Target, a fungal molybdopterin synthase sulfur carrier subunit: MPHFTVLYFASAKDASKTDSDKFEWVEGITSQDLSQLLLDRHPALATVLKTSMFAVNMEYMDQDQAWTVQPGDEIAIIPPVSGG

Starting binder, a 122-residue nanobody (VHH): QVQLQESGGGLVQAGGSLRLSCAASGNTSRIYFMGWYRQAPGKERELVAGIFRSGRTNYADSVKGRFTISRDNAKNTVYLQMNSLKPEDTAVYYCAVVRLSPSPDEPPPTYWGQGTQVTVSS

Predicted complex (target, then binder):
Amino acid sequence: MPHFTVLYFASAKDASKTDSDKFEWVEGITSQDLSQLLLDRHPALATVLKTSMFAVNMEYMDQDQAWTVQPGDEIAIIPPVSGG
Amino acid sequence: QVQLQESGGGLVQAGGSLRLSCAASGNTSRIYFMGWYRQAPGKERELVAGIFRSGRTNYADSVKGRFTISRDNAKNTVYLQMNSLKPEDTAVYYCAVVRLSPSPDEPPPTYWGQGTQVTVSS
Repeated sequence: MPHFTVLYFASAKDASKTDSDKFEWVEGITSQDLSQLLLDRHPALATVLKTSMFAVNMEYMDQDQAWTVQPGDEIAIIPPVSGG
Repeated sequence: QVQLQESGGGLVQAGGSLRLSCAASGNTSRIYFMGWYRQAPGKERELVAGIFRSGRTNYADSVKGRFTISRDNAKNTVYLQMNSLKPEDTAVYYCAVVRLSPSPDEPPPTYWGQGTQVTVSS
């Protein structure tokens, strides 16, 4: 099975206690499935994910629309930048 | 580790129906996908139908409207109801289960059944 990679930054890295995870790619997996998968893998991400953005291969994704994960994607979890 | 027990394959005439079953046992926690793949001689293995942890289903275009995947969570069992079978559906059908790995440094393991032959005669 192909794979995709999730990269964790800032508070997402702190919550997951790792820089990255690899996942088996399943045809048709969406951003909504991915969010559930990340919560199942790292329950501590629950709060962070609610305010984080996804970047796929260095491009930010529209938070208002579901998108589909492709084989080999590198998906960054980017929490909001603190104003302070 | 996960053990998969497949059943329901066989020989059927075109237009007929079969129902495949796949029961997962062993370490069945943290399964996020269960599904059916098929491989015809000389072809690559392809997804037929799958069901995610949420219950969302996904189908290959070639089987939409004819095949239905379902799951019994209490039994950790997935079913594939195959209706209106065509000779082109002839293949070995494999059950697959994807679960989270125990370590974030390892890719999640995928578990495969032994395969069950489905043959659709014209």

The site comprised target strand residues His3, Phe4 and Lys22 to Glu24, the loop from Trp25 to Thr30, a helical face bearing Asp33, Gln36, Leu37, Asp40 and Arg41, and the terminal Met1. All structures and binding effects reported here were computed, not measured. Numbering is sequential along each chain and follows no antibody scheme. Every edit was made in the binder, starting from the best design so far, termed the incumbent.

The first variant carried R56H in CDR2, where Arg56 formed a salt bridge with target Asp33 and a hydrogen bond to the backbone of target Gly28. Set against the starting design, its predicted binding was superior, and it became the incumbent. His56 packed against and hydrogen-bonded to target Asp33, while binder Ser54 gained a hydrogen bond to the same residue and binder Phe52 reached target Gly28. The more compact side chain may have let CDR2 settle closer, outweighing the lost salt bridge.

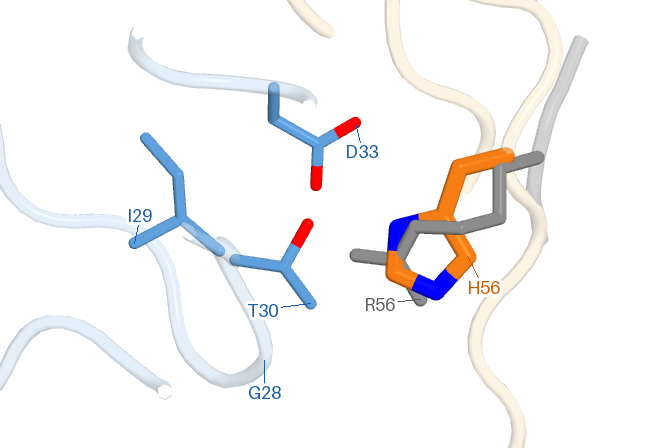
R56H is shown with target Gly28, Ile29, Thr30 and Asp33, with the old side chain in gray, the new one in orange and target residues in blue. Here and below, any dashes link polar atoms that lie close in one sampled model; only those that persist from model to model count as bonds in the text.

The next variant combined R53Y, H56I and V98L. Arg53 had formed a salt bridge with target Asp40, His56 had bonded to target Asp33, and Val98 in CDR3 had rested on target Glu24. Predicted target engagement fell sharply, and the edits were dropped. No reliable pose emerged. Removing polar partners from both helix aspartates was a plausible cause, although the edits could not be separated.

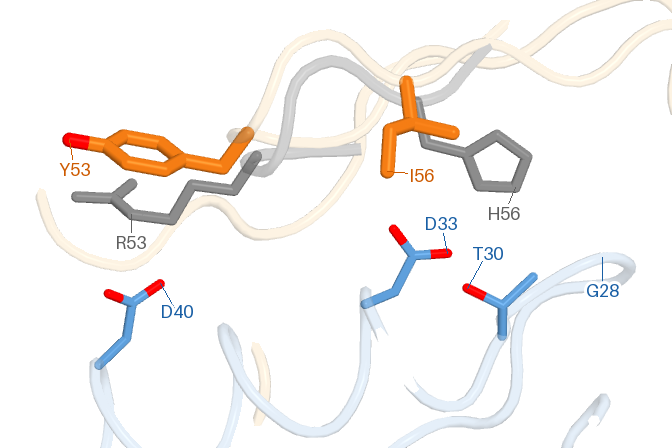
H56I and R53Y are overlaid on the earlier design's pose beside target Gly28, Thr30, Asp33 and Asp40.

F52H, S54E and P109Y were tested together. Phe52 lay against target Val26, Gly28, Ile29 and Asp33, Ser54 hydrogen-bonded to that aspartate, and Pro109 in CDR3 grazed target Glu24. Computed binding was down by a wide margin, so the incumbent stood. The complex could not be modelled with confidence. A carboxylate beside target Asp33 and a more polar ring on the hydrophobic loop residues may both have contributed.

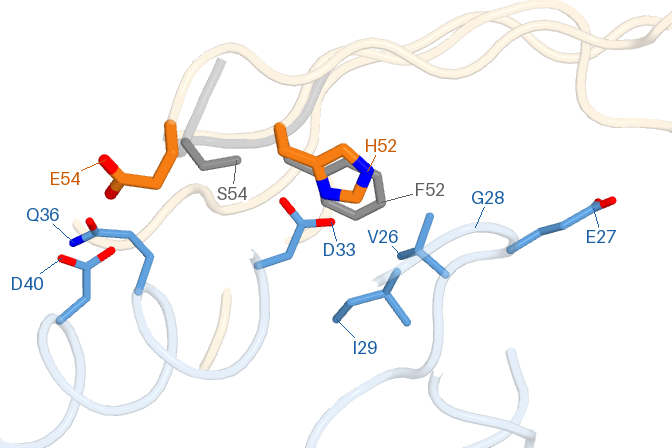
F52H and S54E are overlaid on the earlier design's pose near target Val26, Gly28, Ile29, Asp33 and Gln36.

F52L alone replaced the ring that spanned the target loop and Asp33. Predicted affinity showed a steep decline from the incumbent, and the edit was discarded. The variant had no dependable pose. Because leucine is also hydrophobic, the result suggested a need for the broad, flat surface of phenylalanine.

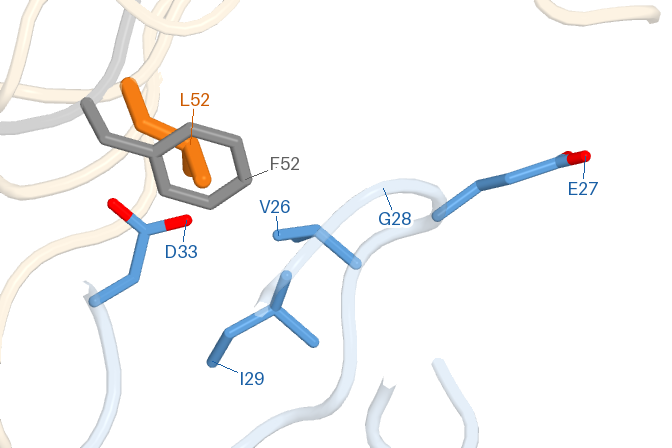
F52L is shown with target Val26, Glu27, Gly28, Ile29 and Asp33.

The CDR3 edits L100I, S101Q and P109F followed. Leu100 packed against target Phe23, Leu37, Asp40 and Arg41, Ser101 made no persistent contact, and Pro109 only brushed target Glu24. With these edits, the binder was predicted to grip the target better, and all were carried forward. Ile100 kept the same partners, Gln101 lightly touched target Lys22, Phe23 and Arg41, and Phe109 packed against target Glu24. Added contact surface or a stiffer, β-branched residue at 100 might have helped, but no edit could be credited individually.

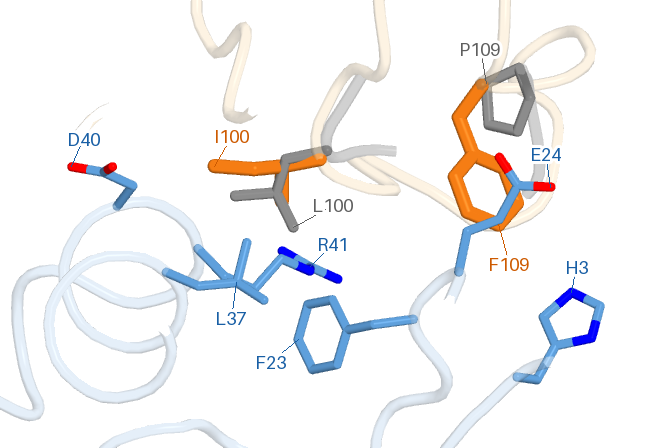
L100I and P109F are shown with target His3, Phe23, Glu24, Leu37, Asp40 and Arg41.

Y32R altered CDR1, where Tyr32 hydrogen-bonded to the backbone of target Glu24 and packed against target Val26 and Leu37. According to the model, the edit greatly lowered affinity, and it was not kept. No trustworthy pose was obtained. A flexible, charged side chain was probably a poor substitute for a ring lying between hydrophobic residues.

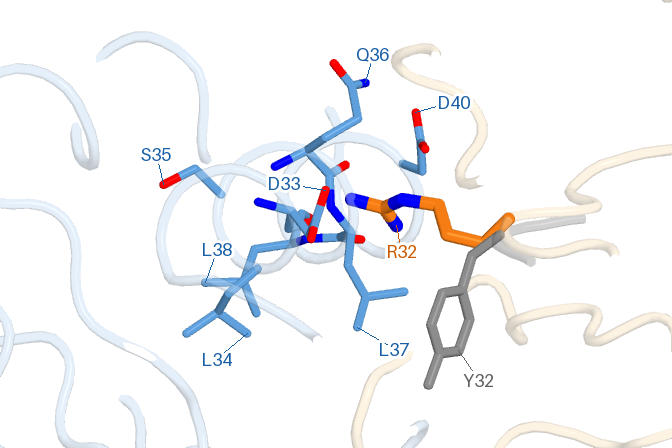
Y32R is overlaid on the earlier design's pose near target Asp33, Gln36, Leu37 and Asp40.

P102K replaced a CDR3 proline that had only marginal contact with target Arg41. The variant's predicted binding was essentially indistinguishable from that of the incumbent, which was retained. Lys102 made a backbone hydrogen bond with target Arg41, binder Pro108 met target His3, and binder Arg30 no longer lay near the like charge of target Arg41. These shifts brought no evident net benefit, consistent with a peripheral position.

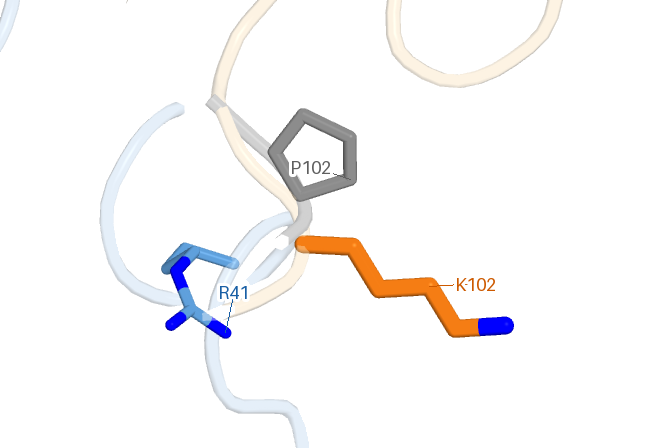
P102K is shown with target Arg41.

F109S removed the ring that packed against target Glu24. Modelled engagement was comparable to the incumbent's, and Phe109 stayed. Ser109 made only glancing contact with target Glu24. The ring therefore appeared dispensable in this background, and was unlikely to explain the earlier CDR3 gain by itself.

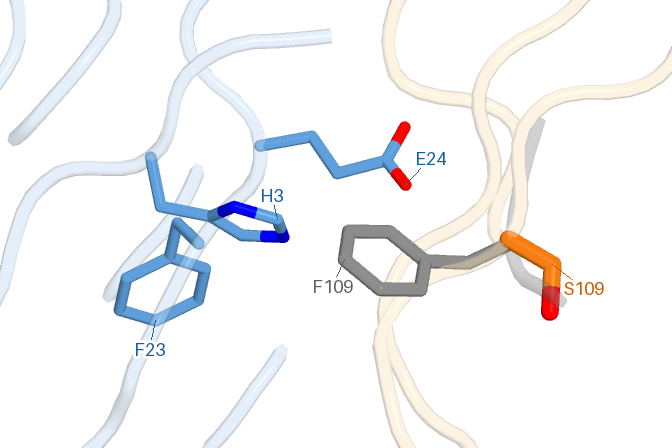
F109S is shown with target His3, Phe23 and Glu24.

F109K exchanged the same ring, beside target Glu24, for a long cationic chain. Predicted binding was far down, and the edit was rejected. The variant could not be placed reliably on the target. Since serine was tolerated, lost packing was an unlikely explanation. The new charge may have been unfavorable near target Lys22, despite the adjacent glutamate.

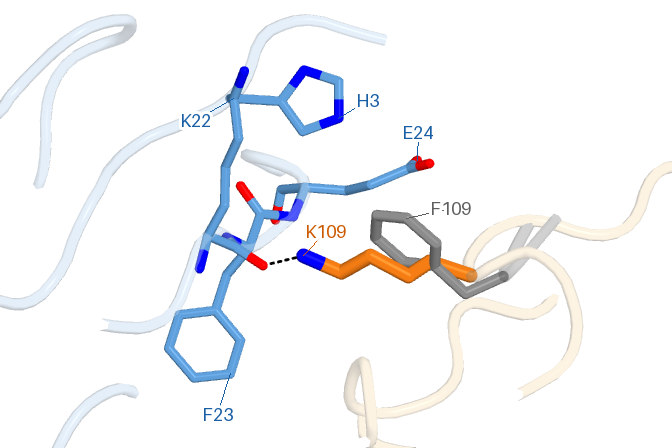
F109K is shown with target His3, Lys22, Phe23 and Glu24.

Another variant joined Y32I, N58L and P102T. Tyr32 and Asn58, the latter in CDR2, hydrogen-bonded to the backbone of target Glu24 and Glu27, respectively, while Pro102 skimmed target Arg41. Computed affinity declined markedly, leaving the incumbent in place. The pose was uncertain. Neither isoleucine nor leucine can form a side-chain hydrogen bond, so these edits were likelier causes than the one at the previously tolerant position 102.

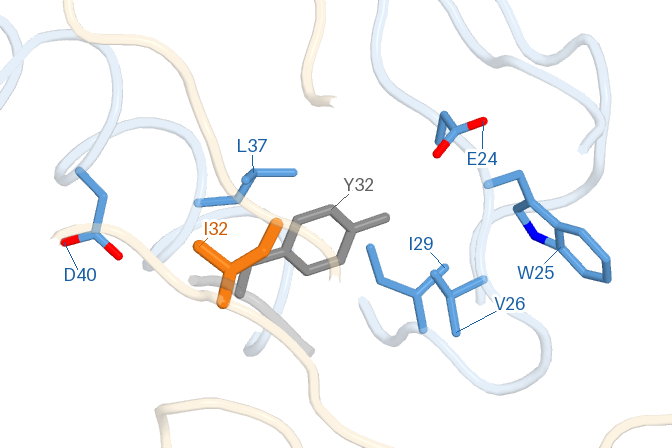
Y32I is overlaid on the earlier design's pose near target Glu24, Trp25, Val26, Ile29 and Leu37.

Y32F removed only the hydroxyl from the tyrosine that contacted target Glu24, Val26 and Leu37. The binder was predicted to hold the target much less well, and Tyr32 was kept. Phe32 lacked the backbone hydrogen bond and packed instead against target Ile29, Asp33 and Leu37. The hydroxyl thus seemed to provide both a polar anchor and a means of positioning the ring.

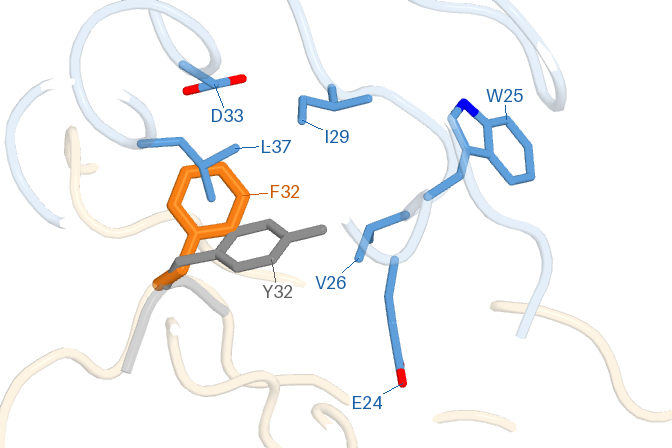
Y32F is shown with target Glu24, Val26, Ile29, Asp33 and Leu37.

P107E changed a CDR3 proline that had no lasting target contact in the incumbent. The model indicated that it raised affinity, and the variant became the new incumbent. Glu107 made no lasting contact either, so the contacts did not explain the gain. An indirect effect on loop shape or charge was possible.

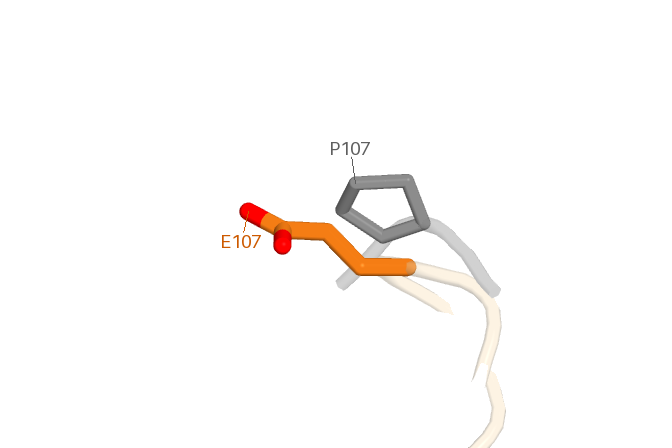
P107E is shown with no target residue close enough to be drawn.

Y32V put a short, branched residue in place of the tyrosine bonded to the target Glu24 backbone and packed on target Val26 and Leu37. Against the incumbent, predicted binding was far inferior, and the edit was abandoned. Val32 reached only target Leu37. Binder Pro108 gained contact with target Glu24, but binder Val98 lost target Val26, and binder Phe109 lost target His3 and Glu24. As with the other replacements, tyrosine's pairing of ring and hydroxyl appeared to be missed, here with effects extending into CDR3.

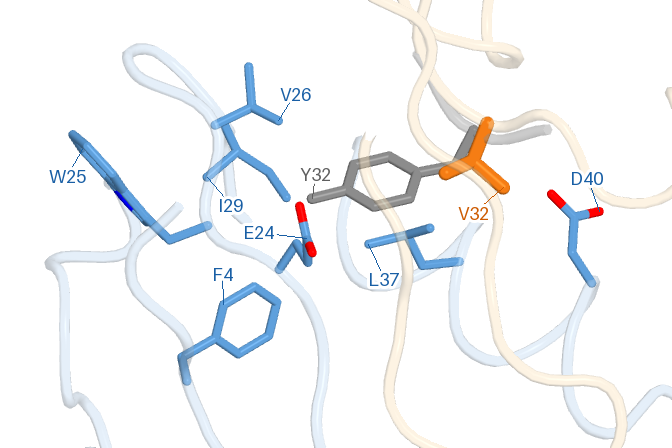
Y32V is shown with target Glu24, Trp25, Val26, Ile29 and Leu37.

F33I, R53L and T110S spanned the three CDRs. Binder Phe33 rested on target Val26, Arg53 paired with target Asp40, and Thr110 made side-chain and backbone hydrogen bonds with target Glu24. Predicted engagement was greatly reduced, and none of the edits was retained. No convincing pose was found. Loss of the salt bridge or of aromatic packing seemed more likely to matter than the serine, which preserved a hydroxyl, but this was not tested separately.

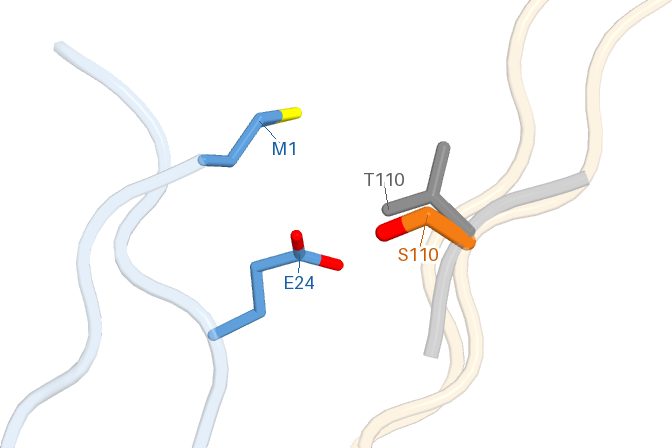
T110S is overlaid on the earlier design's pose beside target Met1 and Glu24.

R99L, S103T and P104T altered CDR3 residues that made no consistent contact with the target. Computed binding was up, and the variant replaced the incumbent. The new residues also stayed off the target. However, binder Val98 gained packing on target Glu24 and binder Gln101 on target Arg41, while binder Arg30 no longer sat near that like charge. Binder Thr110 lost its backbone hydrogen bond with target Glu24. Together, the edits may have reshaped the loop to present neighboring residues better.

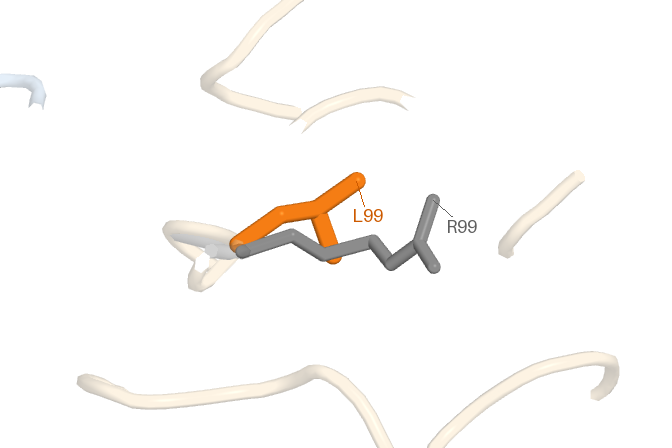
R99L is shown with no target residue within drawing range.

H56S was then combined with the reversions I100L and F109P. His56 bonded to and packed on target Asp33, Ile100 lay against target Leu37, Asp40 and Arg41, and Phe109 now covered target His3, Lys22, Phe23 and Glu24. Predicted affinity fell far below the incumbent's, so the edits were set aside. Ser56 kept the hydrogen bond without the packing, Leu100 kept the same partners, and Pro109 touched only target Glu24. Binder Thr110 gained contact with target Met1 as framework Tyr37 lost it. Thinner packing at several points was a possible cause, although the earlier tolerance of Ser109 argued against blaming the loss of that ring alone.

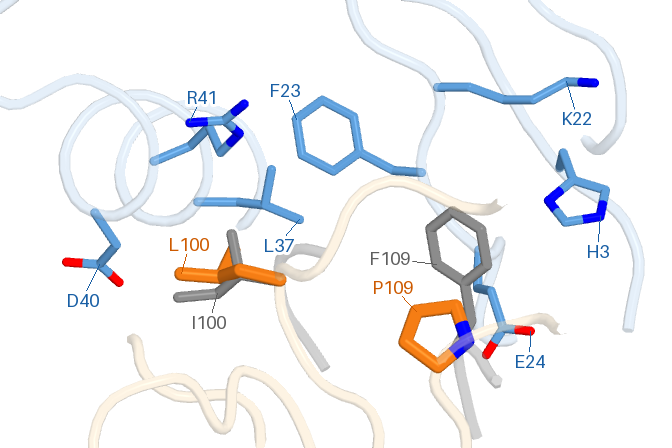
I100L and F109P are shown with target His3, Lys22, Phe23, Glu24, Leu37, Asp40 and Arg41.

F52L was tested again in the updated background, where Phe52 still covered target Val26, Gly28, Ile29 and Asp33. The modelled grip on the target was weaker, and the incumbent stood. This time a pose was obtained, in which Leu52 touched only target Asp33. The missing loop contacts supported the inference that leucine was too small to span this surface.

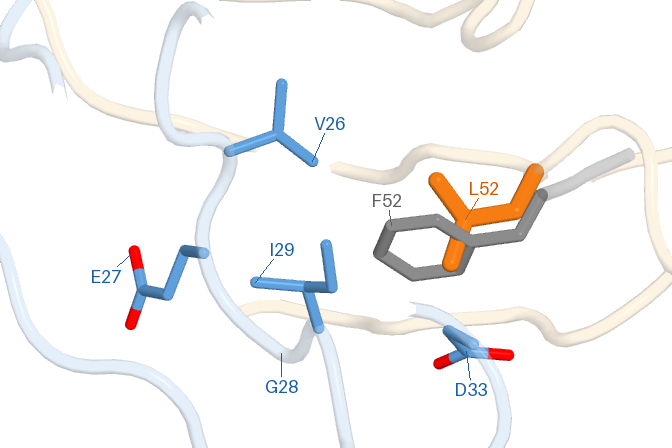
F52L is shown in this background with target Val26, Glu27, Gly28, Ile29 and Asp33.

F52I, N58D and I100L were introduced together. Phe52 covered the target loop and Asp33, Asn58 bonded to the backbone of target Glu27, and Ile100 packed on target Leu37, Asp40 and Arg41. By prediction, the edits lowered affinity severely, and they were not adopted. The pose could not be assigned with confidence. Loss of the ring at 52 fitted the leucine results, and Asp58 may also have been repelled by target Glu27.

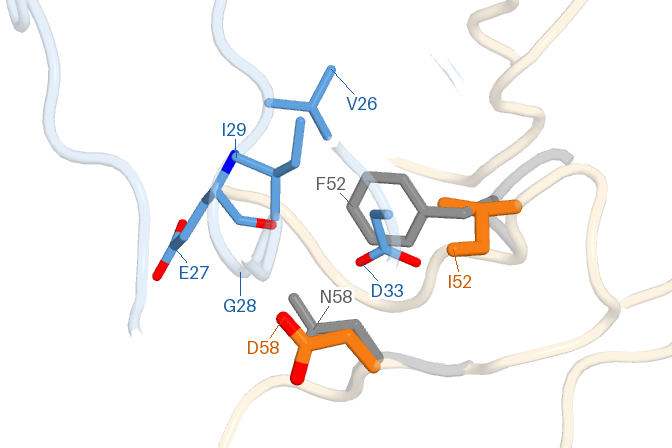
F52I and N58D are overlaid on the earlier design's pose near target Val26, Glu27, Gly28, Ile29 and Asp33.

The best design overall carried R56H, R99L, L100I, S101Q, S103T, P104T, P107E and P109F. It had a confidently modelled interface and was predicted to bind far better than the starting design.

Final binder: QVQLQESGGGLVQAGGSLRLSCAASGNTSRIYFMGWYRQAPGKERELVAGIFRSGHTNYADSVKGRFTISRDNAKNTVYLQMNSLKPEDTAVYYCAVVLIQPTTDEEPFTYWGQGTQVTVSS

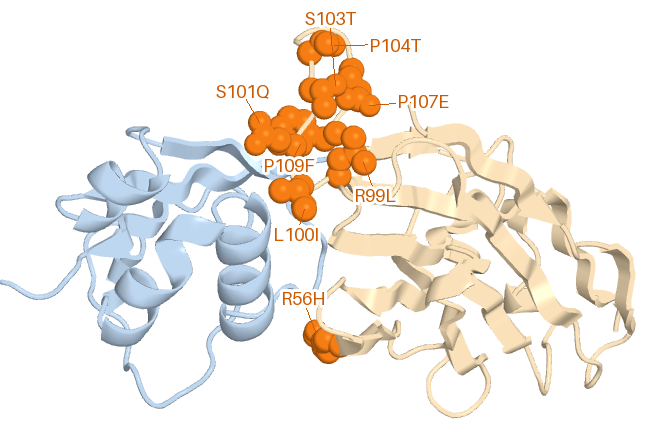
The whole final complex is shown with the target in pale blue, the binder in pale orange and side chains that differ from the start as orange spheres.

The predictions most clearly favored two aromatic anchors in the binder: tyrosine at 32, bonding to the target Glu24 backbone while packing on target Val26 and Leu37, and phenylalanine at 52, lying across the target loop. On the target helix, they favored histidine over arginine at binder position 56, joining Ser54 against target Asp33. Support was less direct, coming only from combined edits, for binder Arg53 at target Asp40, Asn58 at the target Glu27 backbone, Phe33 on target Val26, and Ile100 and Gln101 around target Arg41. Binder Val98, Phe109 and Thr110 covered the target strand around Glu24, and framework Tyr37, Leu47 and Trp112 met target Met1 and Glu27, although these framework residues were never varied. Noncontacting CDR3 positions, notably 107, offered room for predicted gains. The predictions disfavored every tested replacement of binder Tyr32 or Phe52, lysine at 109, and combinations that removed polar partners from the target's aspartates or placed new carboxylates beside its acidic residues.